# Minibinder substitutions against erythropoietin

The target was erythropoietin isoform X1 from Neobatrachia, possibly a single domain of it.

Target sequence: MGRKEAPDLLILLQMLLVNVKLVTPQPMCDRRVLNNYITAATDEDNVMNVACDFPEDVILPEPSMNMEWRKLQISQQRAEVQQGITLFINTVPTVTKFLSDCHLQLSLQKFSSRAQTMKNILDRINVKADVNVSDRQGRTFAARTLKQFYAVYKNFLQGKYRAFMISACAQNR

Starting minibinder: SRRLSAAEIRRELRRFRAEIERSDLADLIAFLVKRALDDNEALIRSARLSPAEREFIRQLRQARDPKEVVAAFRALEAAL

The predicted pose of the binder on its target:
């Protein structure tokens, strides 16, 4: 019994479990979560200086938040952000092929994994989908280079994705 | 405060590890484990931990992805 008054392993495990369970419905609203992924995207964009012109346009979500974006309801913003992150994920095979054509030894596996996590977070955020809007599509950006690919992703996360998450988290509190 | 047997502690470790292994948010969970360690640094520093438990905490702090977090759990499970 002696000196077991200090926290033992069980108390530390319970502390970890409490923090993890607090994450499940709302903890993606901790700003450190989104900042972690934005920092990763920013770091990759900052070091991306390799020339690789795509042989054809890669269609990406338009990252800029304009007046049309600001007028959207939160359910419409959710749909656009989900479509946008899905478009990034779906372009990874095409960009991977173009990297091979440029004779580059750069893997997009980490990028794809992080983008998938961003998509999976949206699946868990409690925002009602807009069931009455079937044809609304966000604007797109035609990327011609690998640098543009990374820059557009970073700007999309910093802009529309973050703006939506802030609004969604405020609504659920 | 309640005390659990080594077997009960091992069961809780396995349960948490299984949540990480099966989650489509495993990367987020790994980040949040590290955040919890940082947020509770003073509590951890005051704890009376065995050498295996201190190694577990060290491994979690150094973990770069969910596989390394899982490996830390497996190592502690084996040491109990």
């Amino acid at each position: 019994m002696g000196r077991k008054e200090a926290p033992d392993l069980l108390i530390l495990l319970q502390m970890l479990l409490v923090n993890v369970k607090l994450v499940t419905p709302q903890p993606m609203c901790d700003r450190r979560v989104l900042n972690n992924y934005i920092t990763a995207a920013t770091d990759e964009d900052n070091v991306m200086n390799v020339a690789c012109d795509f042989p054809e346009d890669v269609i990406l979500p338009e990252p800029s938040m304009n007046m049309e974006w600001r007028k959207l309801q939160i359910s419409q913003q959710r749909a656009e952000v989900q479509q946008g992150i899905t478009l990034f994920i779906n372009t990874v095979p095409t960009v991977t092929k173009f990297l091979s054509d440029c004779h580059l030894q750069l893997s997009l596996q980490k990028f794809s994994s992080r983008a998938q996590t961003m998509k999976n977070i949206l699946d868990r955020i409690n925002v009602k989908a807009d069931v009455n809007v079937s044809d609304r599509q966000g604007r797109t950006f035609a990327a011609r280079t690998l640098k543009q690919f990374y820059a557009v992703y970073k700007n999309f996360l910093q802009g529309k994705y973050r703006a939506f998450m802030i609004s969604a988290c405020a609504q659920n509190r | 405060s309640r005390r659990l047997s080594a077997a009960e502690i091992r069961r809780e470790l396995r349960r948490f590890r299984a949540e990480i292994e099966r989650s489509d948010l495993a990367d987020l969970i790994a980040f949040l484990v590290k955040r919890a360690l940082d947020d509770n640094e003073a509590l951890i520093r005051s704890a009376r931990l065995s050498p295996a438990e201190r190694e577990f905490i060290r491994q979690l702090r150094q973990a770069r992805d969910p596989k390394e977090v899982v490996a830390a759990f497996r190592a502690l499970e084996a040491a109990l």

All structures and binding outcomes here were predictions drawn from a modeled interface, not measurements.

## D24P/L43F

The first design, D24P/L43F, scored level with the starting sequence. In a binder loop, Asp24 had formed a salt bridge with target Arg124 and rested against Asn120; proline kept only the backbone hydrogen bond to Asn120. In helix 2, Leu43 had touched target Pro7, whereas the larger Phe43 reached Asp8, Ile11 and Met15 in a shifted pose. The new packing may have offset the lost salt bridge. Neither substitution was kept.

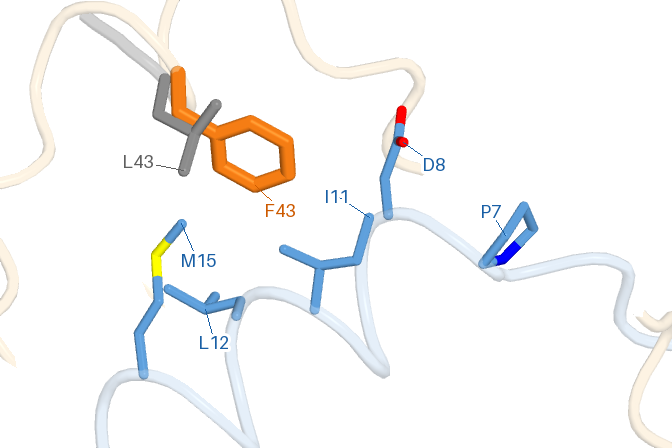
L43F beside target Pro7, Asp8, Ile11 and Met15, with the old side chain in gray, the new one in orange and target residues in blue. Dashes in these pictures mark polar contacts in a single prediction; the text follows the consensus of the predictions, so the two can differ.

## R2L/F16L

R2L/F16L was predicted to diminish binding. The binder's loop residue Arg2 had only grazed target Leu10, while Phe16 in helix 1 had covered a hydrophobic patch of target Leu16, Leu17 and Val20. The variant could not be placed reliably, so its contacts offered no way to tell which substitution mattered. The parent sequence was retained.

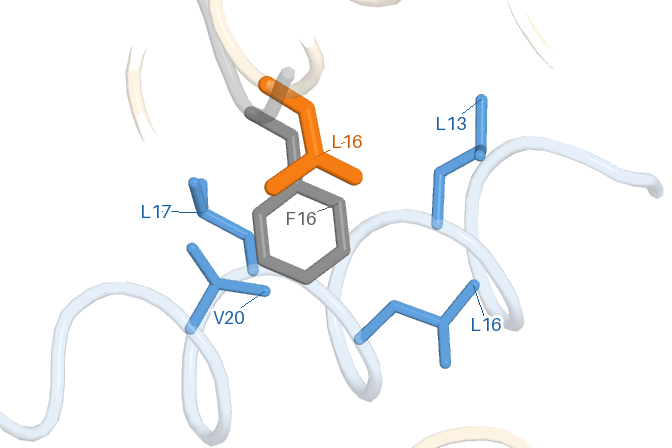
F16L with target Leu13, Leu16, Leu17 and Val20.

## L28F/R48W

Predicted binding was weaker with L28F/R48W. Leu28 in binder helix 2 had leaned on target Val33, and Arg48, in a loop, had touched target Ala6 near the like-charged Arg3. Removing that repulsion might have helped, but one or both aromatic rings may have been too bulky. No dependable pose emerged to check this, and the pair was dropped.

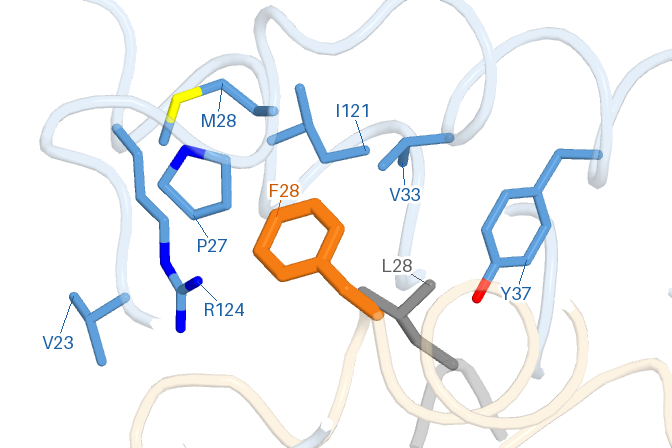
L28F among target Pro27, Met28, Val33, Tyr37 and Ile121.

## L13H/L32D

L13H/L32D scored below the parent sequence and was discarded. Leu13 in binder helix 1 had met the target's own Leu13, and Leu32 in helix 2 had brushed target Val33. The new binding geometry was uncertain. Both substitutions put polar groups opposite nonpolar side chains, where the cost of shedding water, especially for aspartate, could explain the loss.

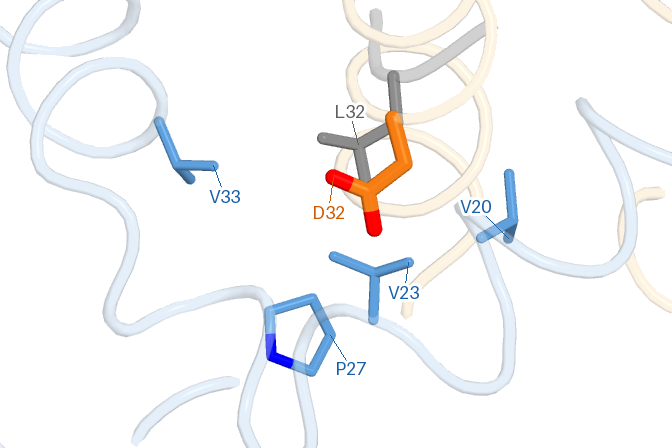
L32D with target Val20, Val23, Pro27 and Val33.

## D27I/I29W

D27I/I29W left predicted binding essentially unchanged. Early in binder helix 2, Asp27 had hydrogen-bonded to target Tyr37. Ile27 made a backbone hydrogen bond to that residue and also lay against target Thr117, Asn120 and Ile121. Trp29 contacted target Val20, as Ile29 had. The pose shifted, however, separating binder Asp24 from target Asn120 and binder Leu25 from target Arg124, so gains and losses may have canceled. The parent sequence stood.

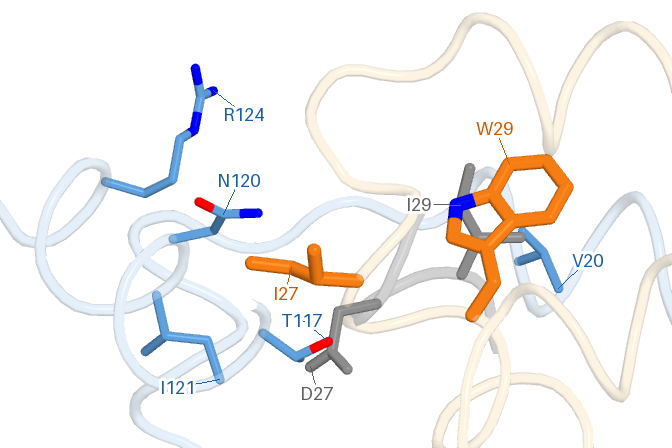
D27I/I29W near target Val20, Thr117, Asn120 and Ile121, with the old binder superimposed on the new pose.

## L28N/E53R

The L28N/E53R design was predicted to bind worse. Binder Leu28 had contacted target Val33, and Glu53 in helix 3 had lain against target Leu9. Asparagine plausibly made a poor partner for valine, but the charge reversal at position 53 could also have contributed. The design gave no trustworthy pose and was not carried forward.

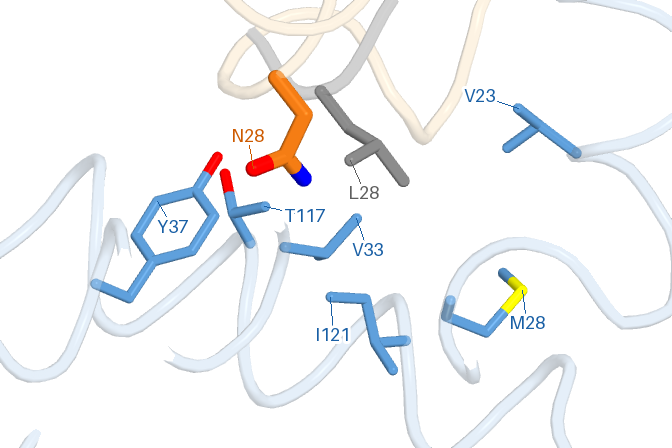
L28N overlaid on the earlier design's pose, near target Met28, Val33, Tyr37 and Ile121.

## S46M

S46M made no appreciable difference to predicted binding. At the end of binder helix 2, Ser46 had only skimmed target Ala6 and Pro7, and methionine found no lasting partner. The position appeared too peripheral for a longer hydrophobic side chain to help, and serine stayed.

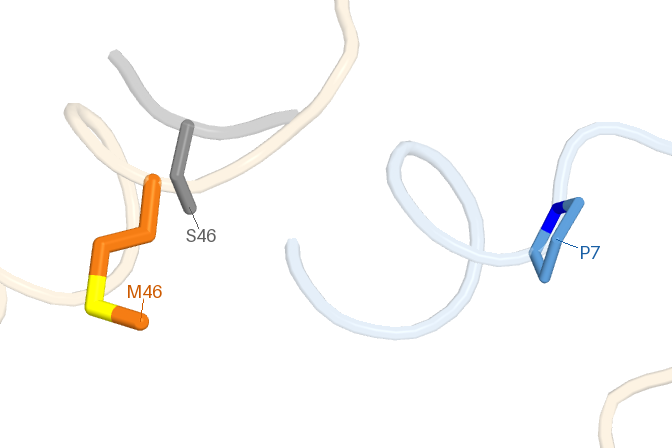
S46M near target Pro7.

## L25D/L28Y

With L25D/L28Y, the design scored below the parent sequence. The binder's loop residue Leu25 had rested against target Asn120 and Arg124, and Leu28 against target Val33. Aspartate might in principle have paired with Arg124, but the modeled complex was too uncertain to show this, and the design was set aside. Phenylalanine, asparagine and tyrosine at position 28 had each accompanied weaker predicted binding, suggesting a preference for leucine's size and nonpolar character, though none was tested alone.

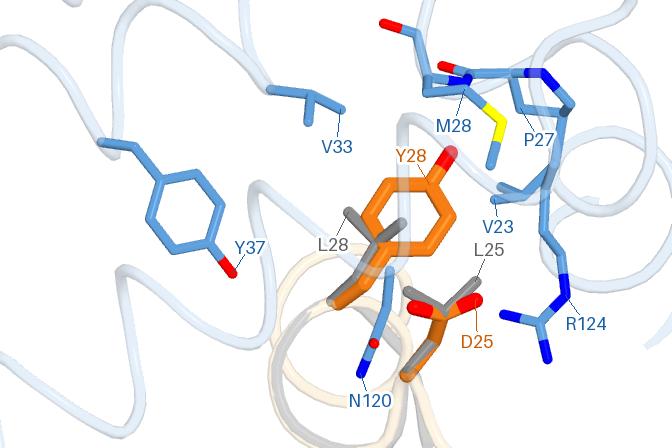
L25D/L28Y overlaid on the earlier design's pose, with target Val33, Tyr37, Asn120 and Arg124.

## F16L

On its own, F16L was predicted to boost binding, and this design became the parent sequence. Binder Phe16 had spanned target Leu16, Leu17 and Val20, whereas leucine touched only Leu17. Elsewhere, binder Leu25 gained target Leu22 and binder Leu28 gained target Ile121, while the losses included the salt bridge from binder Arg35 to target Asp30.

The smaller side chain may have let other hydrophobic residues settle closer to the target. The result also implicated R2L, alone or in combination, in the earlier decline with R2L/F16L.

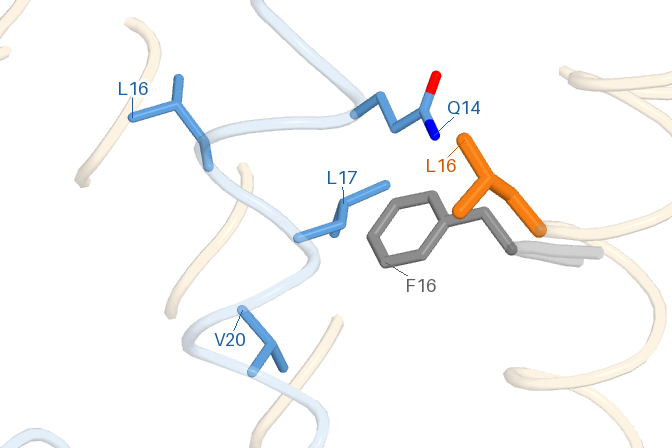
F16L beside target Gln14, Leu16, Leu17 and Val20.

## D27L/R35Y

D27L/R35Y was predicted to bind worse than the new parent sequence. In binder helix 2, Asp27 had hydrogen-bonded to target Tyr37, and Arg35 had lain against target Arg32 despite their shared charge. Any relief of that repulsion may have been outweighed by losing the aspartate or accommodating a rigid ring. Without a reliable pose the cause remained open, and neither substitution was adopted.

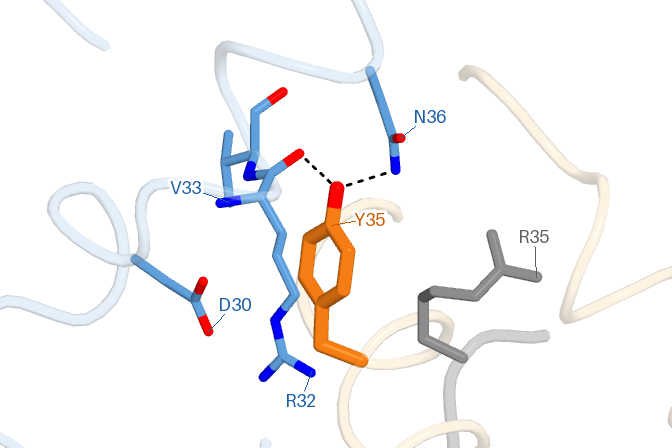
R35Y with target Asp30, Arg32, Val33 and Asn36.

## I9V/F31A

Predicted binding was far weaker after I9V/F31A, and the pair was rejected. Ile9 in binder helix 1 had made no persistent target contact, but Phe31 in helix 2 had stretched across target Arg32, Val33 and Asn36. Alanine could not cover that helical surface, making loss of the ring the likelier cause, although F31A was not isolated and the variant's placement was unresolved.

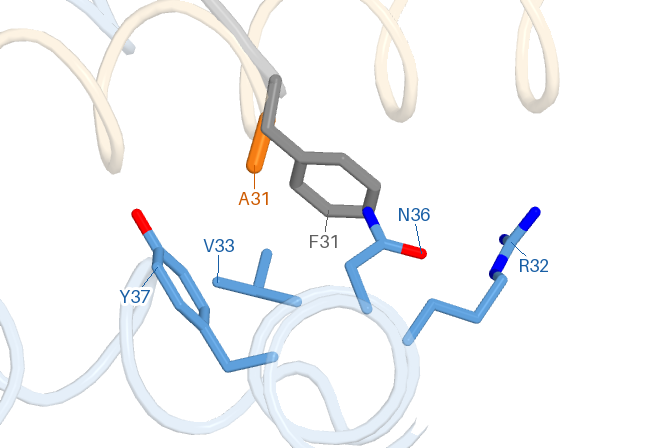
F31A opposite target Arg32, Val33, Asn36 and Tyr37.

## L4F/L32F

L4F/L32F was predicted to diminish binding. In the parent sequence, the loop residue Leu4 had no consistent partner, and Leu32 lightly touched target Pro27 and Val33. Light contact did not necessarily mean there was room for a ring, so crowding at position 32 was one possibility. No clear pose was obtained, and both leucines stayed.

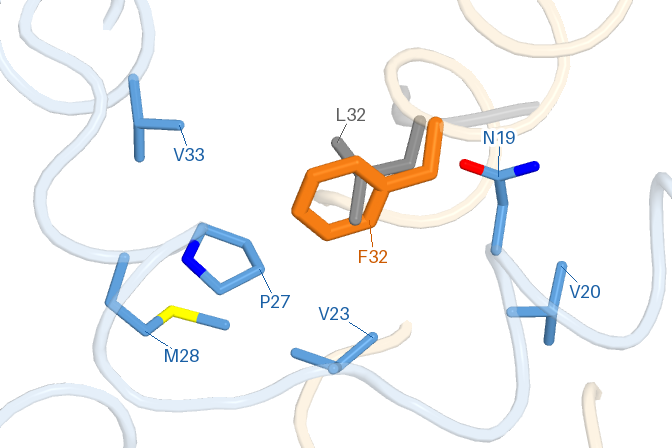
L32F among target Asn19, Val20, Pro27 and Val33.

## I9T/L49F

I9T/L49F scored above the parent sequence and replaced it. Unlike Ile9, binder Thr9 made steady contact with target Leu9. In the loop after helix 2, Leu49 had only grazed that same leucine, whereas Phe49 settled against target Leu12. Binder Leu16, Leu28 and Leu32 also picked up target Val20, Met28 and Pro27, respectively. The ring may have anchored the loop on the target's leucine-rich helix, but either substitution could have driven the gain.

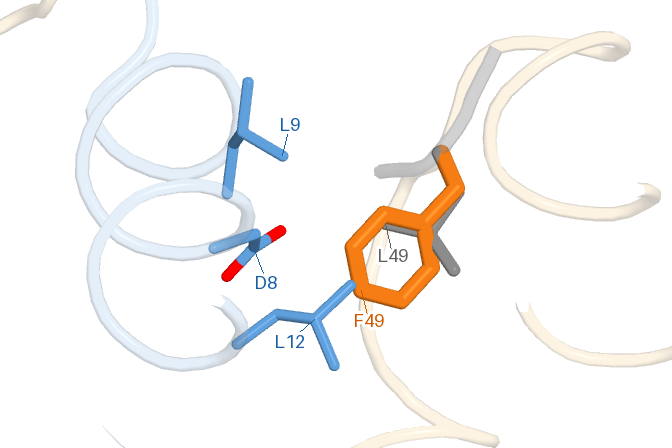
L49F near target Asp8, Leu9 and Leu12, with the old binder superimposed on the new pose.

## R2Q/R35M

R2Q/R35M was predicted to bind far better, and both substitutions were carried forward. Binder Gln2, like Arg2, merely brushed target Leu10. At position 35, arginine had held a positive charge close to target Arg32, whereas methionine lay against both Arg32 and Asp30 without that repulsion. Binder Leu32 also reached target Leu22.

A neutral, flexible chain may have fitted along the target arginine more easily than the tyrosine tried earlier. The contacts pointed toward R35M, though its effect was not separated from that of R2Q.

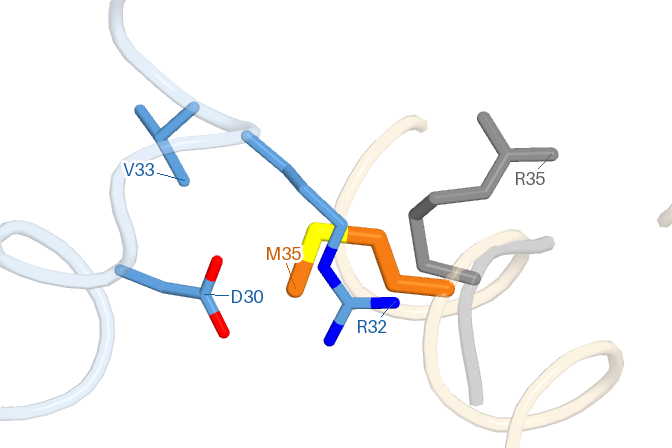
R35M beside target Asp30, Arg32 and Val33.

## L16F/L43M

L16F/L43M scored far below the parent sequence and was not kept. Binder Leu16 had contacted target Leu17 and Val20; the restored phenylalanine met Leu13 and Leu17 instead. Binder position 43 exchanged target Pro7 for Met15. The pose shifted, and although binder Leu28 and Met35 found extra partners, Thr9 lost target Leu9, and Glu19 and Ile20 both lost target Val20. The ring may have displaced helix 1, in keeping with the result for F16L alone, but L43M could have shared the responsibility.

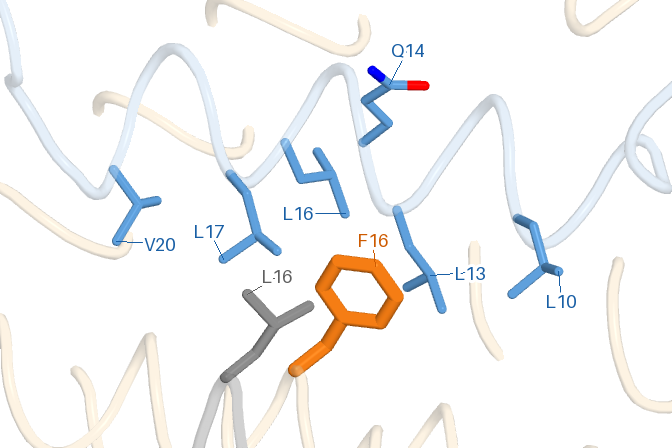
L16F with target Leu13, Leu16, Leu17 and Val20.

## A26P

A26P made predicted binding much weaker, so alanine was retained. Neither side chain, at the start of binder helix 2, held a steady contact with the target. Nearby, however, binder Asp27 traded its hydrogen bond to target Tyr37 for one to Ser113, while binder Asp24 and Ile29 lost their packing against target Asn120 and Leu22, respectively. Proline's constrained backbone probably altered the turn into the helix and repositioned these neighbors.

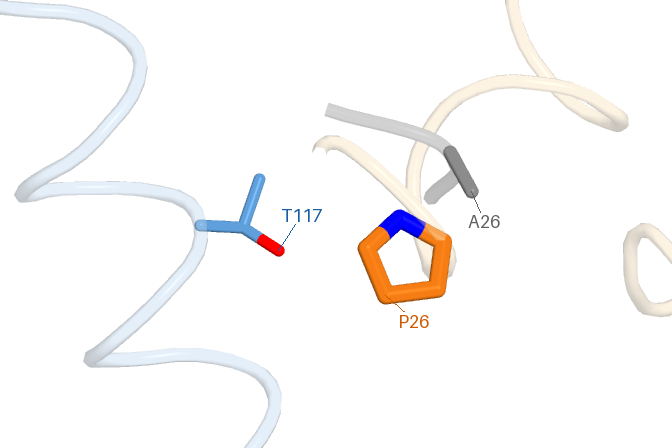
A26P near target Thr117.

## R2Q/I9T/F16L/R35M/L49F

The best design overall carried R2Q/I9T/F16L/R35M/L49F and was predicted to bind far better than the starting sequence, with a confidently modeled interface.

Final sequence: SQRLSAAETRRELRRLRAEIERSDLADLIAFLVKMALDDNEALIRSARFSPAEREFIRQLRQARDPKEVVAAFRALEAAL

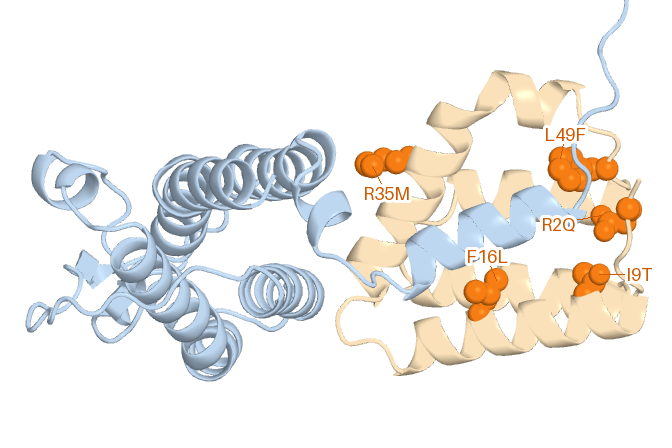
The whole final complex, with the target in pale blue, the binder in pale orange and side chains that differ from the start as orange spheres.

The predictions favored a mostly hydrophobic face against the target helix running from Leu9 to Lys21. Binder Thr9, Leu13, Leu16 and Ile20 lined it, while Phe49, Phe56 and Ile57 gathered around target Leu12. The clearest side-chain preference, shown by a single substitution, was for leucine over phenylalanine at binder position 16.

Around helix 2, the favored design kept binder Leu25, Leu28 and Leu32 against a surface including target Leu22, Pro27, Met28, Val33 and Ile121. It met target Arg32 with aromatic Phe31, neutral Met35 and a salt bridge from Asp39. Further polar links joined binder Glu19, Asp24 and Asp27 to target Lys21, Arg124 and Tyr37, respectively.

The predictions argued directly against proline at binder position 26. More tentatively, because the evidence came from paired substitutions, they disfavored polar or aromatic replacements at 28 and 32, polar residues at 13 and 25, loss of the ring at 31, and a positive charge at 35 facing target Arg32.